# Tuning a nanobody against a CobQ/CobB/MinD/ParA domain protein

The target is a CobQ/CobB/MinD/ParA nucleotide binding domain-containing protein from Campylobacterales.

Target sequence: MIITISHQKGGVGKSTLAYNIALELARKHNVEVIDLDVQQTVTAYNQIRNEMGQTPLPVHIFTMAEELENYFESMDEETIVIIDSGGFDSSLNRFAILVSDFIITPVSSEFTEILGLQKYESILRELSEQSGVNIITNVVLNKTNPNQKKFDEVNDFISSSKHFRLMDSMMRRRVDFANSVAYGFSVRELDKKSESTKELKEFVKEIKRKVGIDDKKKD

Starting nanobody, numbered sequentially: QVQLVESGGGLVQPGGSLRLSCAASGFRFSLYFMTWVRQAPGKGPEWIAVIKNNNPENRTDSTKGRFTISRDNAKNTLYLQMTSLKPEDTALYYCAKLDLSGLPPEFDYRGPGTQVTVSS

Here is the predicted structure of the unmutated complex.
Amino acid sequence: MIITISHQKGGVGKSTLAYNIALELARKHNVEVIDLDVQQTVTAYNQIRNEMGQTPLPVHIFTMAEELENYFESMDEETIVIIDSGGFDSSLNRFAILVSDFIITPVSSEFTEILGLQKYESILRELSEQSGVNIITNVVLNKTNPNQKKFDEVNDFISSSKHFRLMDSMMRRRVDFANSVAYGFSVRELDKKSESTKELKEFVKEIKRKVGIDDKKKD
Amino acid sequence: QVQLVESGGGLVQPGGSLRLSCAASGFRFSLYFMTWVRQAPGKGPEWIAVIKNNNPENRTDSTKGRFTISRDNAKNTLYLQMTSLKPEDTALYYCAKLDLSGLPPEFDYRGPGTQVTVSS
Repeated sequence: MIITISHQKGGVGKSTLAYNIALELARKHNVEVIDLDVQQTVTAYNQIRNEMGQTPLPVHIFTMAEELENYFESMDEETIVIIDSGGFDSSLNRFAILVSDFIITPVSSEFTEILGLQKYESILRELSEQSGVNIITNVVLNKTNPNQKKFDEVNDFISSSKHFRLMDSMMRRRVDFANSVAYGFSVRELDKKSESTKELKEFVKEIKRKVGIDDKKKD
Repeated sequence: QVQLVESGGGLVQPGGSLRLSCAASGFRFSLYFMTWVRQAPGKGPEWIAVIKNNNPENRTDSTKGRFTISRDNAKNTLYLQMTSLKPEDTALYYCAKLDLSGLPPEFDYRGPGTQVTVSS
């Protein structure tokens, strides 16, 4: 199972979200992460995690599409792979899109971030025409204002494209995400009962349902 | 090395049905988009259907639903269920693997094909 966190506009906390998804899934599954970010953000969080005495995730860095293809040719079929995309249009990021079973695009509800999706839509349209299938990303509202209750303009914009599907879950702007990664933790590892952990659990539950991941005892 | 072997072709009457198979080996089958292409005598290759996975949203065909592409990743096998066959469907049918490493993506590997002949 290959899941890519992808967006063409930076500043949406995609690497923090990718890290939290990977750690949440790793509780019951074999999970590996591919860090395609030029700043290697997930790699940095994982180094902090290791220094804090927690079991690190397997994290890989690749710079060429061939390296990524070779990794997937050799990987264990039961492994769940999380790809943290760098947000640039490149052969490597396009390969990640094409190989993925599920694509997630985090955006804030800010109008300028929604406009940034237009550029990403054009990439998905090109790949869809070239491959002959309609490639869809699953948009999740991320870093939203905790007090915001209405998202009708966002929903209307997302539903207007055949390349986007809005997820039911959302991740609100909360300090726990910044605080947890300072220790290399997920928000669940920071505080199992926080609102952040509740939102993450519901989001990962939605992901598992949509891709058909069944929970197994890891042992 | 990459190997694709098609089977299931033959002679069929107009309106009939056939199921084509493509056995794959030498690569991780589940990773790649797979396609069926046909070539009639004196014509260029014609794309027929492509599949990422068996979800209806992740497969498409050029036959307005007469042909259905599917895959069994546990058996490394690609299928084409053909129905309502017409004489113009007479061609050599072959499966191909999408090359994911290039831009734009291309279908590089092909099998030797299986002949479908539709005549009364």

Every structure and outcome here is computed, not measured in an assay.

## Trial 1

Do F to L at position 27, N to G at 58 and P to R at 104 improve binding?

No, predicted binding is far worse. In the starting design, our incumbent, binder P104 rests against target Q130, while binder F27 and N58 only graze the target. The variant has no reliable pose, so contacts cannot tell us which substitution hurts.

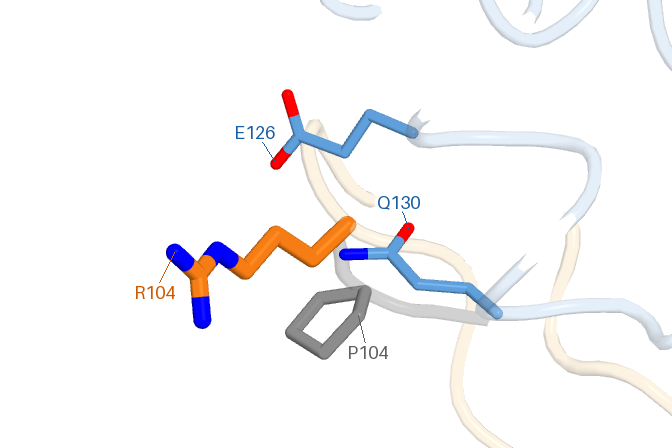
P to R at position 104, with the old side chain gray, the new one orange, and target E126 and Q130 blue. These views use one predicted model apiece and draw its polar contacts as dashes; the text counts only contacts that most of the models share.

## Trial 2

Is the binder weaker or stronger with R to H at position 28, F to L at 33 and L to D at 103?

Much weaker, the prediction says. Binder R28 normally hydrogen-bonds to the target backbone, F33 lies against target L98, S131 and V133, and L103 meets target S91 and R94. With all three changed, no convincing complex forms, and the blame cannot be divided.

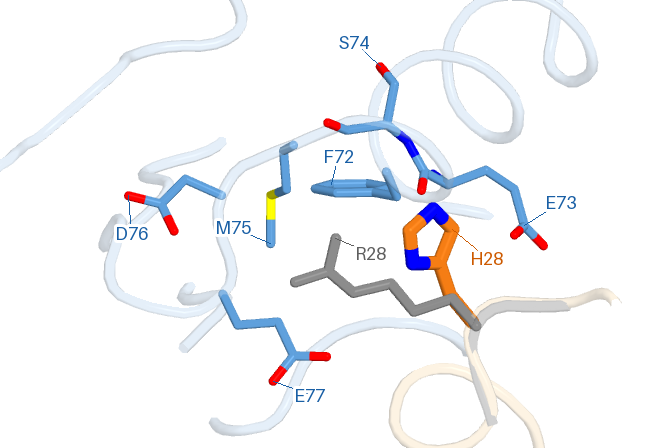
R to H at position 28, laid onto the incumbent's pose beside target F72 through E77.

## Trial 3

Which binds more strongly, the incumbent or a variant with F to Y at position 27, V to Y at 50 and N to K at 58?

The incumbent, by a wide predicted margin. Its small V50 sits against target G132 and V133, in a loop. Tyrosine may be too bulky there, but the variant's placement is uncertain and the other substitutions could contribute.

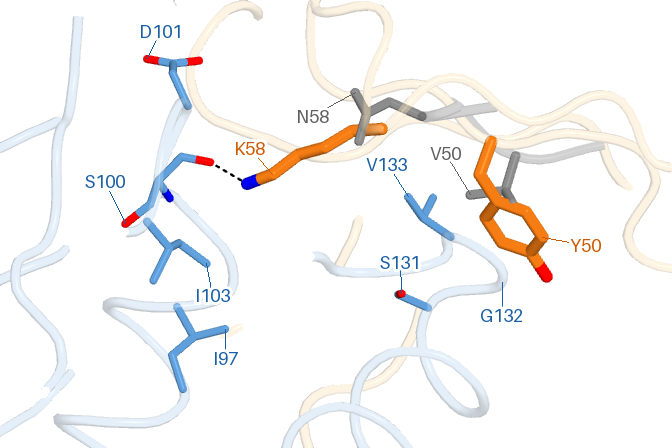
V to Y at position 50 and N to K at 58, with target residues including S131, G132 and V133.

## Trial 4

Would L to D at position 31 make the binder better?

Probably not; its predicted binding is far worse. Binder L31 nestles against target F72 and V99, both hydrophobic helix residues. Aspartate would bring a charge into that greasy patch, which plausibly explains why the variant finds no dependable pose.

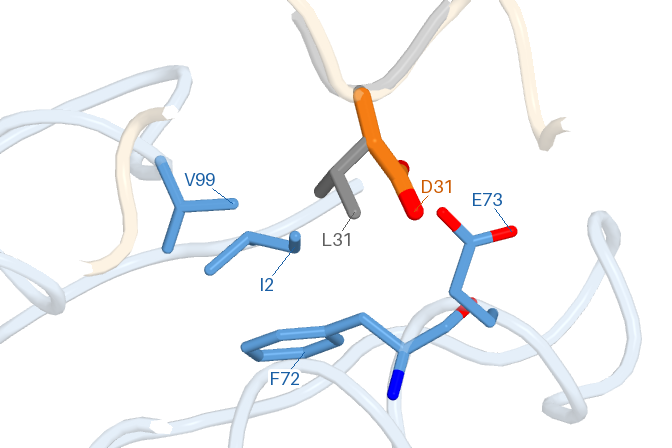
L to D at position 31, laid onto the incumbent's pose near target I2, F72, E73 and V99.

## Trial 5

Does L to W at position 31 help the binder hold the target?

No, computed binding drops sharply. Leucine's contacts with target F72 and V99 give way to an uncertain pose. Tryptophan is hydrophobic but much larger, suggesting that this patch selects for size as well as chemistry.

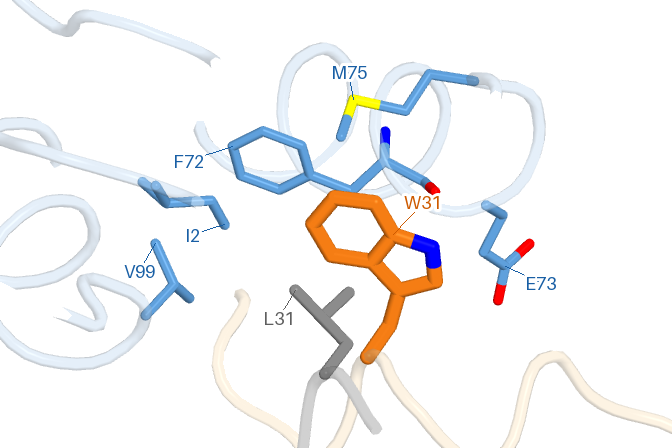
L to W at position 31, with target I2, F72, E73, M75 and V99.

## Trial 6

Is binding weaker or stronger with L to Y at position 31, Y to R at 32 and K to R at 52?

It is predicted to be far weaker. Besides L31, this replaces binder Y32, which hydrogen-bonds to target E69 and E73, and binder K52, which bonds to the backbone of target L98 and V99. No clear pose emerges. A ring at 31 may again fit poorly, though its effect is not isolated.

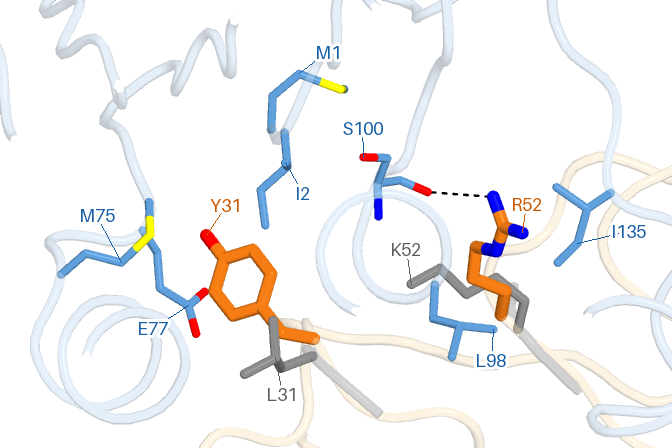
L to Y at position 31 and K to R at 52, with target residues including I2, M75 and L98.

## Trial 7

How does R to H at position 28, on its own, rank against the incumbent?

The incumbent is expected to bind much more strongly. Its R28, in CDR1, hydrogen-bonds to the backbone of target F72 and M75 and lies along target E73, M75 and E77. The variant cannot be placed reliably. Histidine, shorter and mostly neutral, probably lacks the reach and charge for this acidic stretch. This substitution could account for trial 2 by itself.

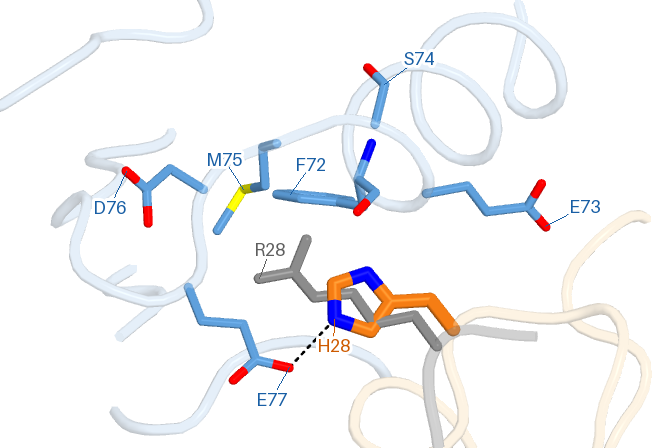
R to H at position 28, with target F72 through E77.

## Trial 8

Would L to S at position 100 be an improvement?

Probably not; modelled binding is worse. Binder L100, in CDR3, touches target F95, L98 and V99, whereas serine reaches only F95. Elsewhere, binder L103 loses target R94 and binder R28 gains a salt bridge to target E77. The lost hydrophobic contact seems to outweigh that gain.

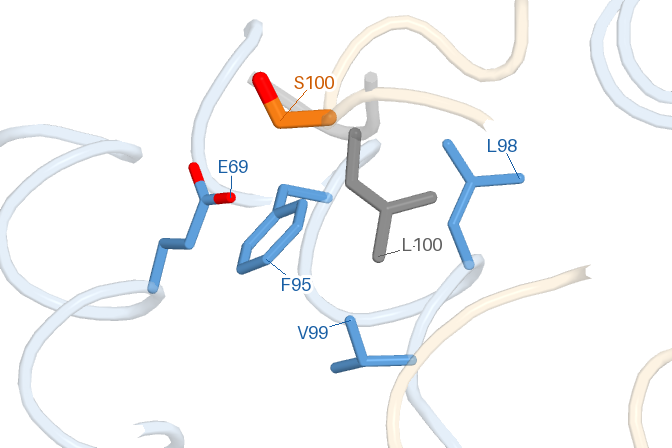
L to S at position 100, with target E69, F95, L98 and V99.

## Trial 9

Do R to K at position 28, P to D at 104 and P to S at 105 strengthen binding?

No, the variant is predicted to bind worse. Lysine keeps arginine's backbone hydrogen bonds, though it stops leaning on target M75. Both prolines touch target Q130, and P105 also meets target L98, but their replacements make no lasting contact. Binder L103 trades target S91 for L98. Losing the prolines may be the cost, though lysine cannot be cleared.

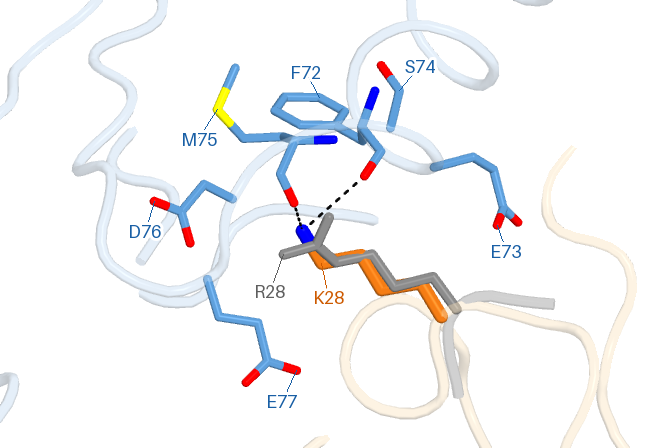
R to K at position 28, with target F72 through E77.

## Trial 10

Weaker or stronger: the binder with K to Y at position 52, R to F at 59 and L to Y at 100?

Far weaker, as computed. Binder R59 has no stable contact to lose, but K52 and L100 both engage target L98 and V99. Two tyrosines might crowd that spot, although without a trustworthy pose this is a guess.

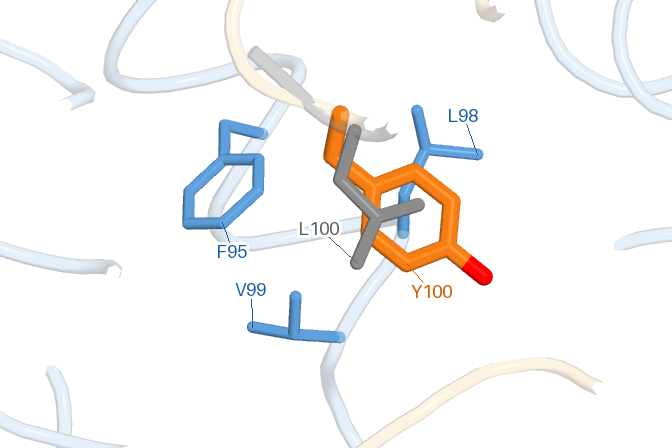
L to Y at position 100, with target F95, L98 and V99.

## Trial 11

Which ranks higher, the incumbent or a variant with F to L at position 27, L to Y at 31 and L to F at 100?

The incumbent, with much stronger predicted binding. Binder L31 and L100 both touch target V99. Here both become aromatic, and no credible pose results. Excess bulk would be consistent with trial 5, but no single substitution can be blamed.

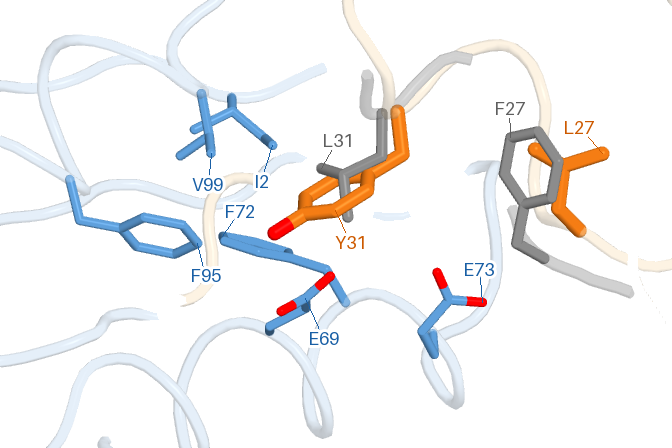
L to Y at position 31 and F to L at 27, with target residues including F72, E73 and V99.

## Trial 12

Would E to S at position 57 give a better binder?

Probably not; predicted binding is about the same, so the incumbent stays. Binder E57 forms a salt bridge with target R165. Serine instead hydrogen-bonds to the backbone of target G132 and touches V133, while binder N53 gains a hydrogen bond to target D101. The exchange appears roughly even.

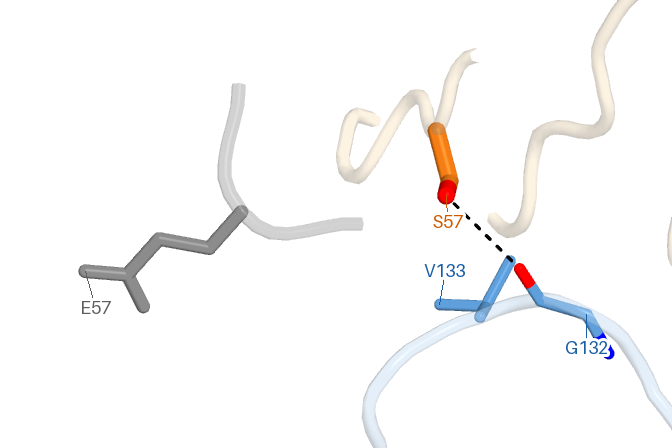
E to S at position 57, with the old binder laid onto the new pose beside target G132 and V133.

## Trial 13

Does the binder gain from Y to H at position 32, V to H at 50 and P to H at 104?

No, modelled binding falls steeply. The incumbent's residues reach three separate target patches: E69 and E73, G132 and V133, and Q130. With histidines there, the pose becomes unreliable, leaving the cause unresolved.

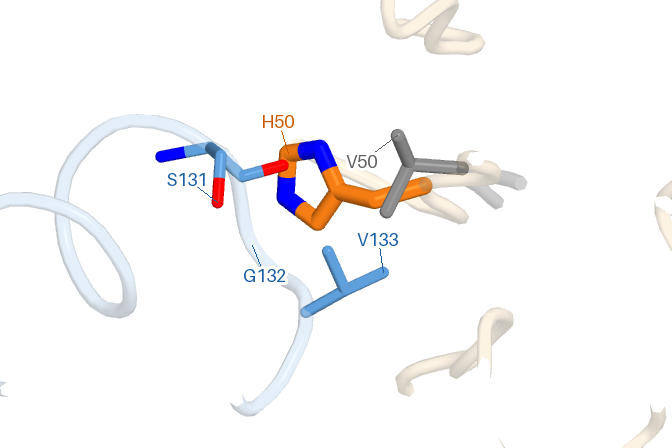
V to H at position 50, with target S131, G132 and V133.

## Trial 14

Is the binder weaker or stronger with L to D at position 103 alone?

Neither, by prediction, and the substitution is not kept. Aspartate gives up leucine's contacts with target S91 and R94, and binder P104 and P105 both lose target Q130. These contacts seem dispensable, in contrast to those at position 31, where the same substitution is very costly.

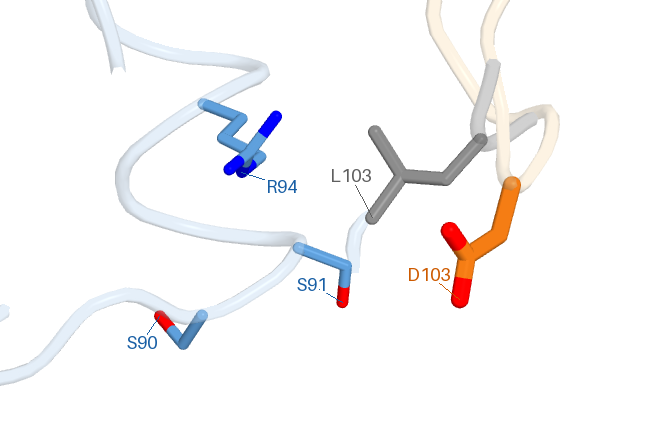
L to D at position 103, with target S90, S91 and R94.

## Trial 15

Which binds more strongly, the incumbent or a variant with F to Y at position 33, D to N at 99 and S to L at 101?

The variant is predicted to be stronger, and it becomes the incumbent. Binder Y33 keeps phenylalanine's contacts with target L98, S131 and V133. Binder N99 makes no lasting contact but removes a negative charge near target E69. Where binder S101 only brushes target E69 and F95, leucine settles against both, plus target A65 and E66. Less repulsion and more buried surface are both plausible reasons, but no substitution is tested alone.

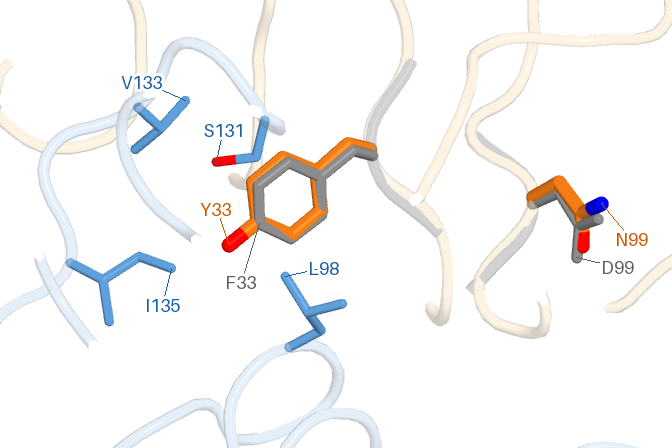
F to Y at position 33 and D to N at 99, with target L98, S131, V133 and I135.

## Trial 16

Would F to Y at position 107 make the new incumbent better?

Probably, yes; computed binding improves, and the substitution is kept. Binder F107 only skims target Q130 and S131, while tyrosine rests on S131 and hydrogen-bonds to its backbone. The added hydroxyl likely more than repays two losses, binder L103's contact with target S91 and binder P105's with target Q130.

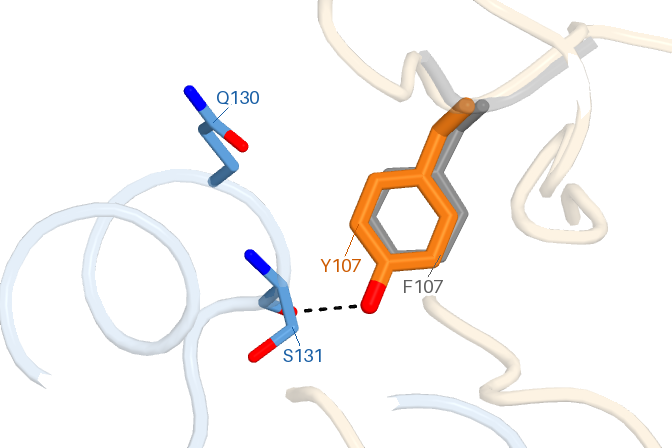
F to Y at position 107, with target Q130 and S131.

## What this target wants

The best design carries F to Y at position 33, D to N at 99, S to L at 101 and F to Y at 107. It is predicted to bind far better than the start, through a confidently modelled interface.

Final sequence: QVQLVESGGGLVQPGGSLRLSCAASGFRFSLYYMTWVRQAPGKGPEWIAVIKNNNPENRTDSTKGRFTISRDNAKNTLYLQMTSLKPEDTALYYCAKLNLLGLPPEYDYRGPGTQVTVSS

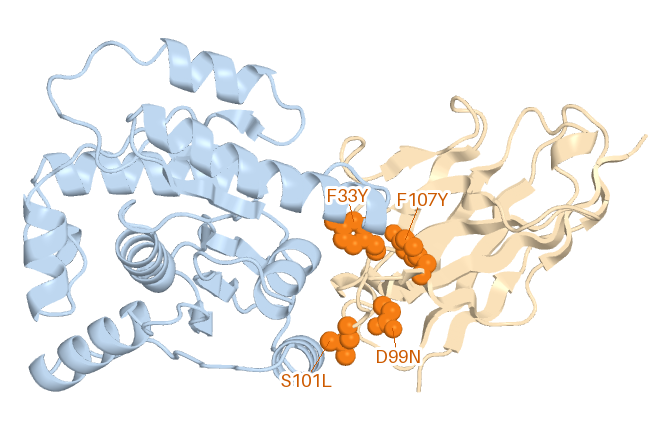
The final complex, with the target pale blue, the binder pale orange and side chains that differ from the start as orange spheres.

The predictions favor leucines at binder positions 31 and 100, against the hydrophobic surface of target F72, F95, L98 and V99. Beside it, they favor a long, positive side chain at binder position 28, where arginine bonds to the target backbone and, in the final design, pairs with target E77. Tyrosine at binder position 107 adds a hydrogen bond to target S131.

Binder Y33, neutral N99 and hydrophobic L101 are favored as a group. Binder Y32, V50, K52 and the prolines at 104 and 105 look worth keeping, though they are only ever changed alongside other residues. Positions 57 and 103 each tolerate the one substitution tried there.

The predictions argue against aspartate or a bulky ring at binder position 31, histidine at 28 and serine at 100. More tentatively, they also disfavor rings at 50 and 100, and a negative charge next to target E69.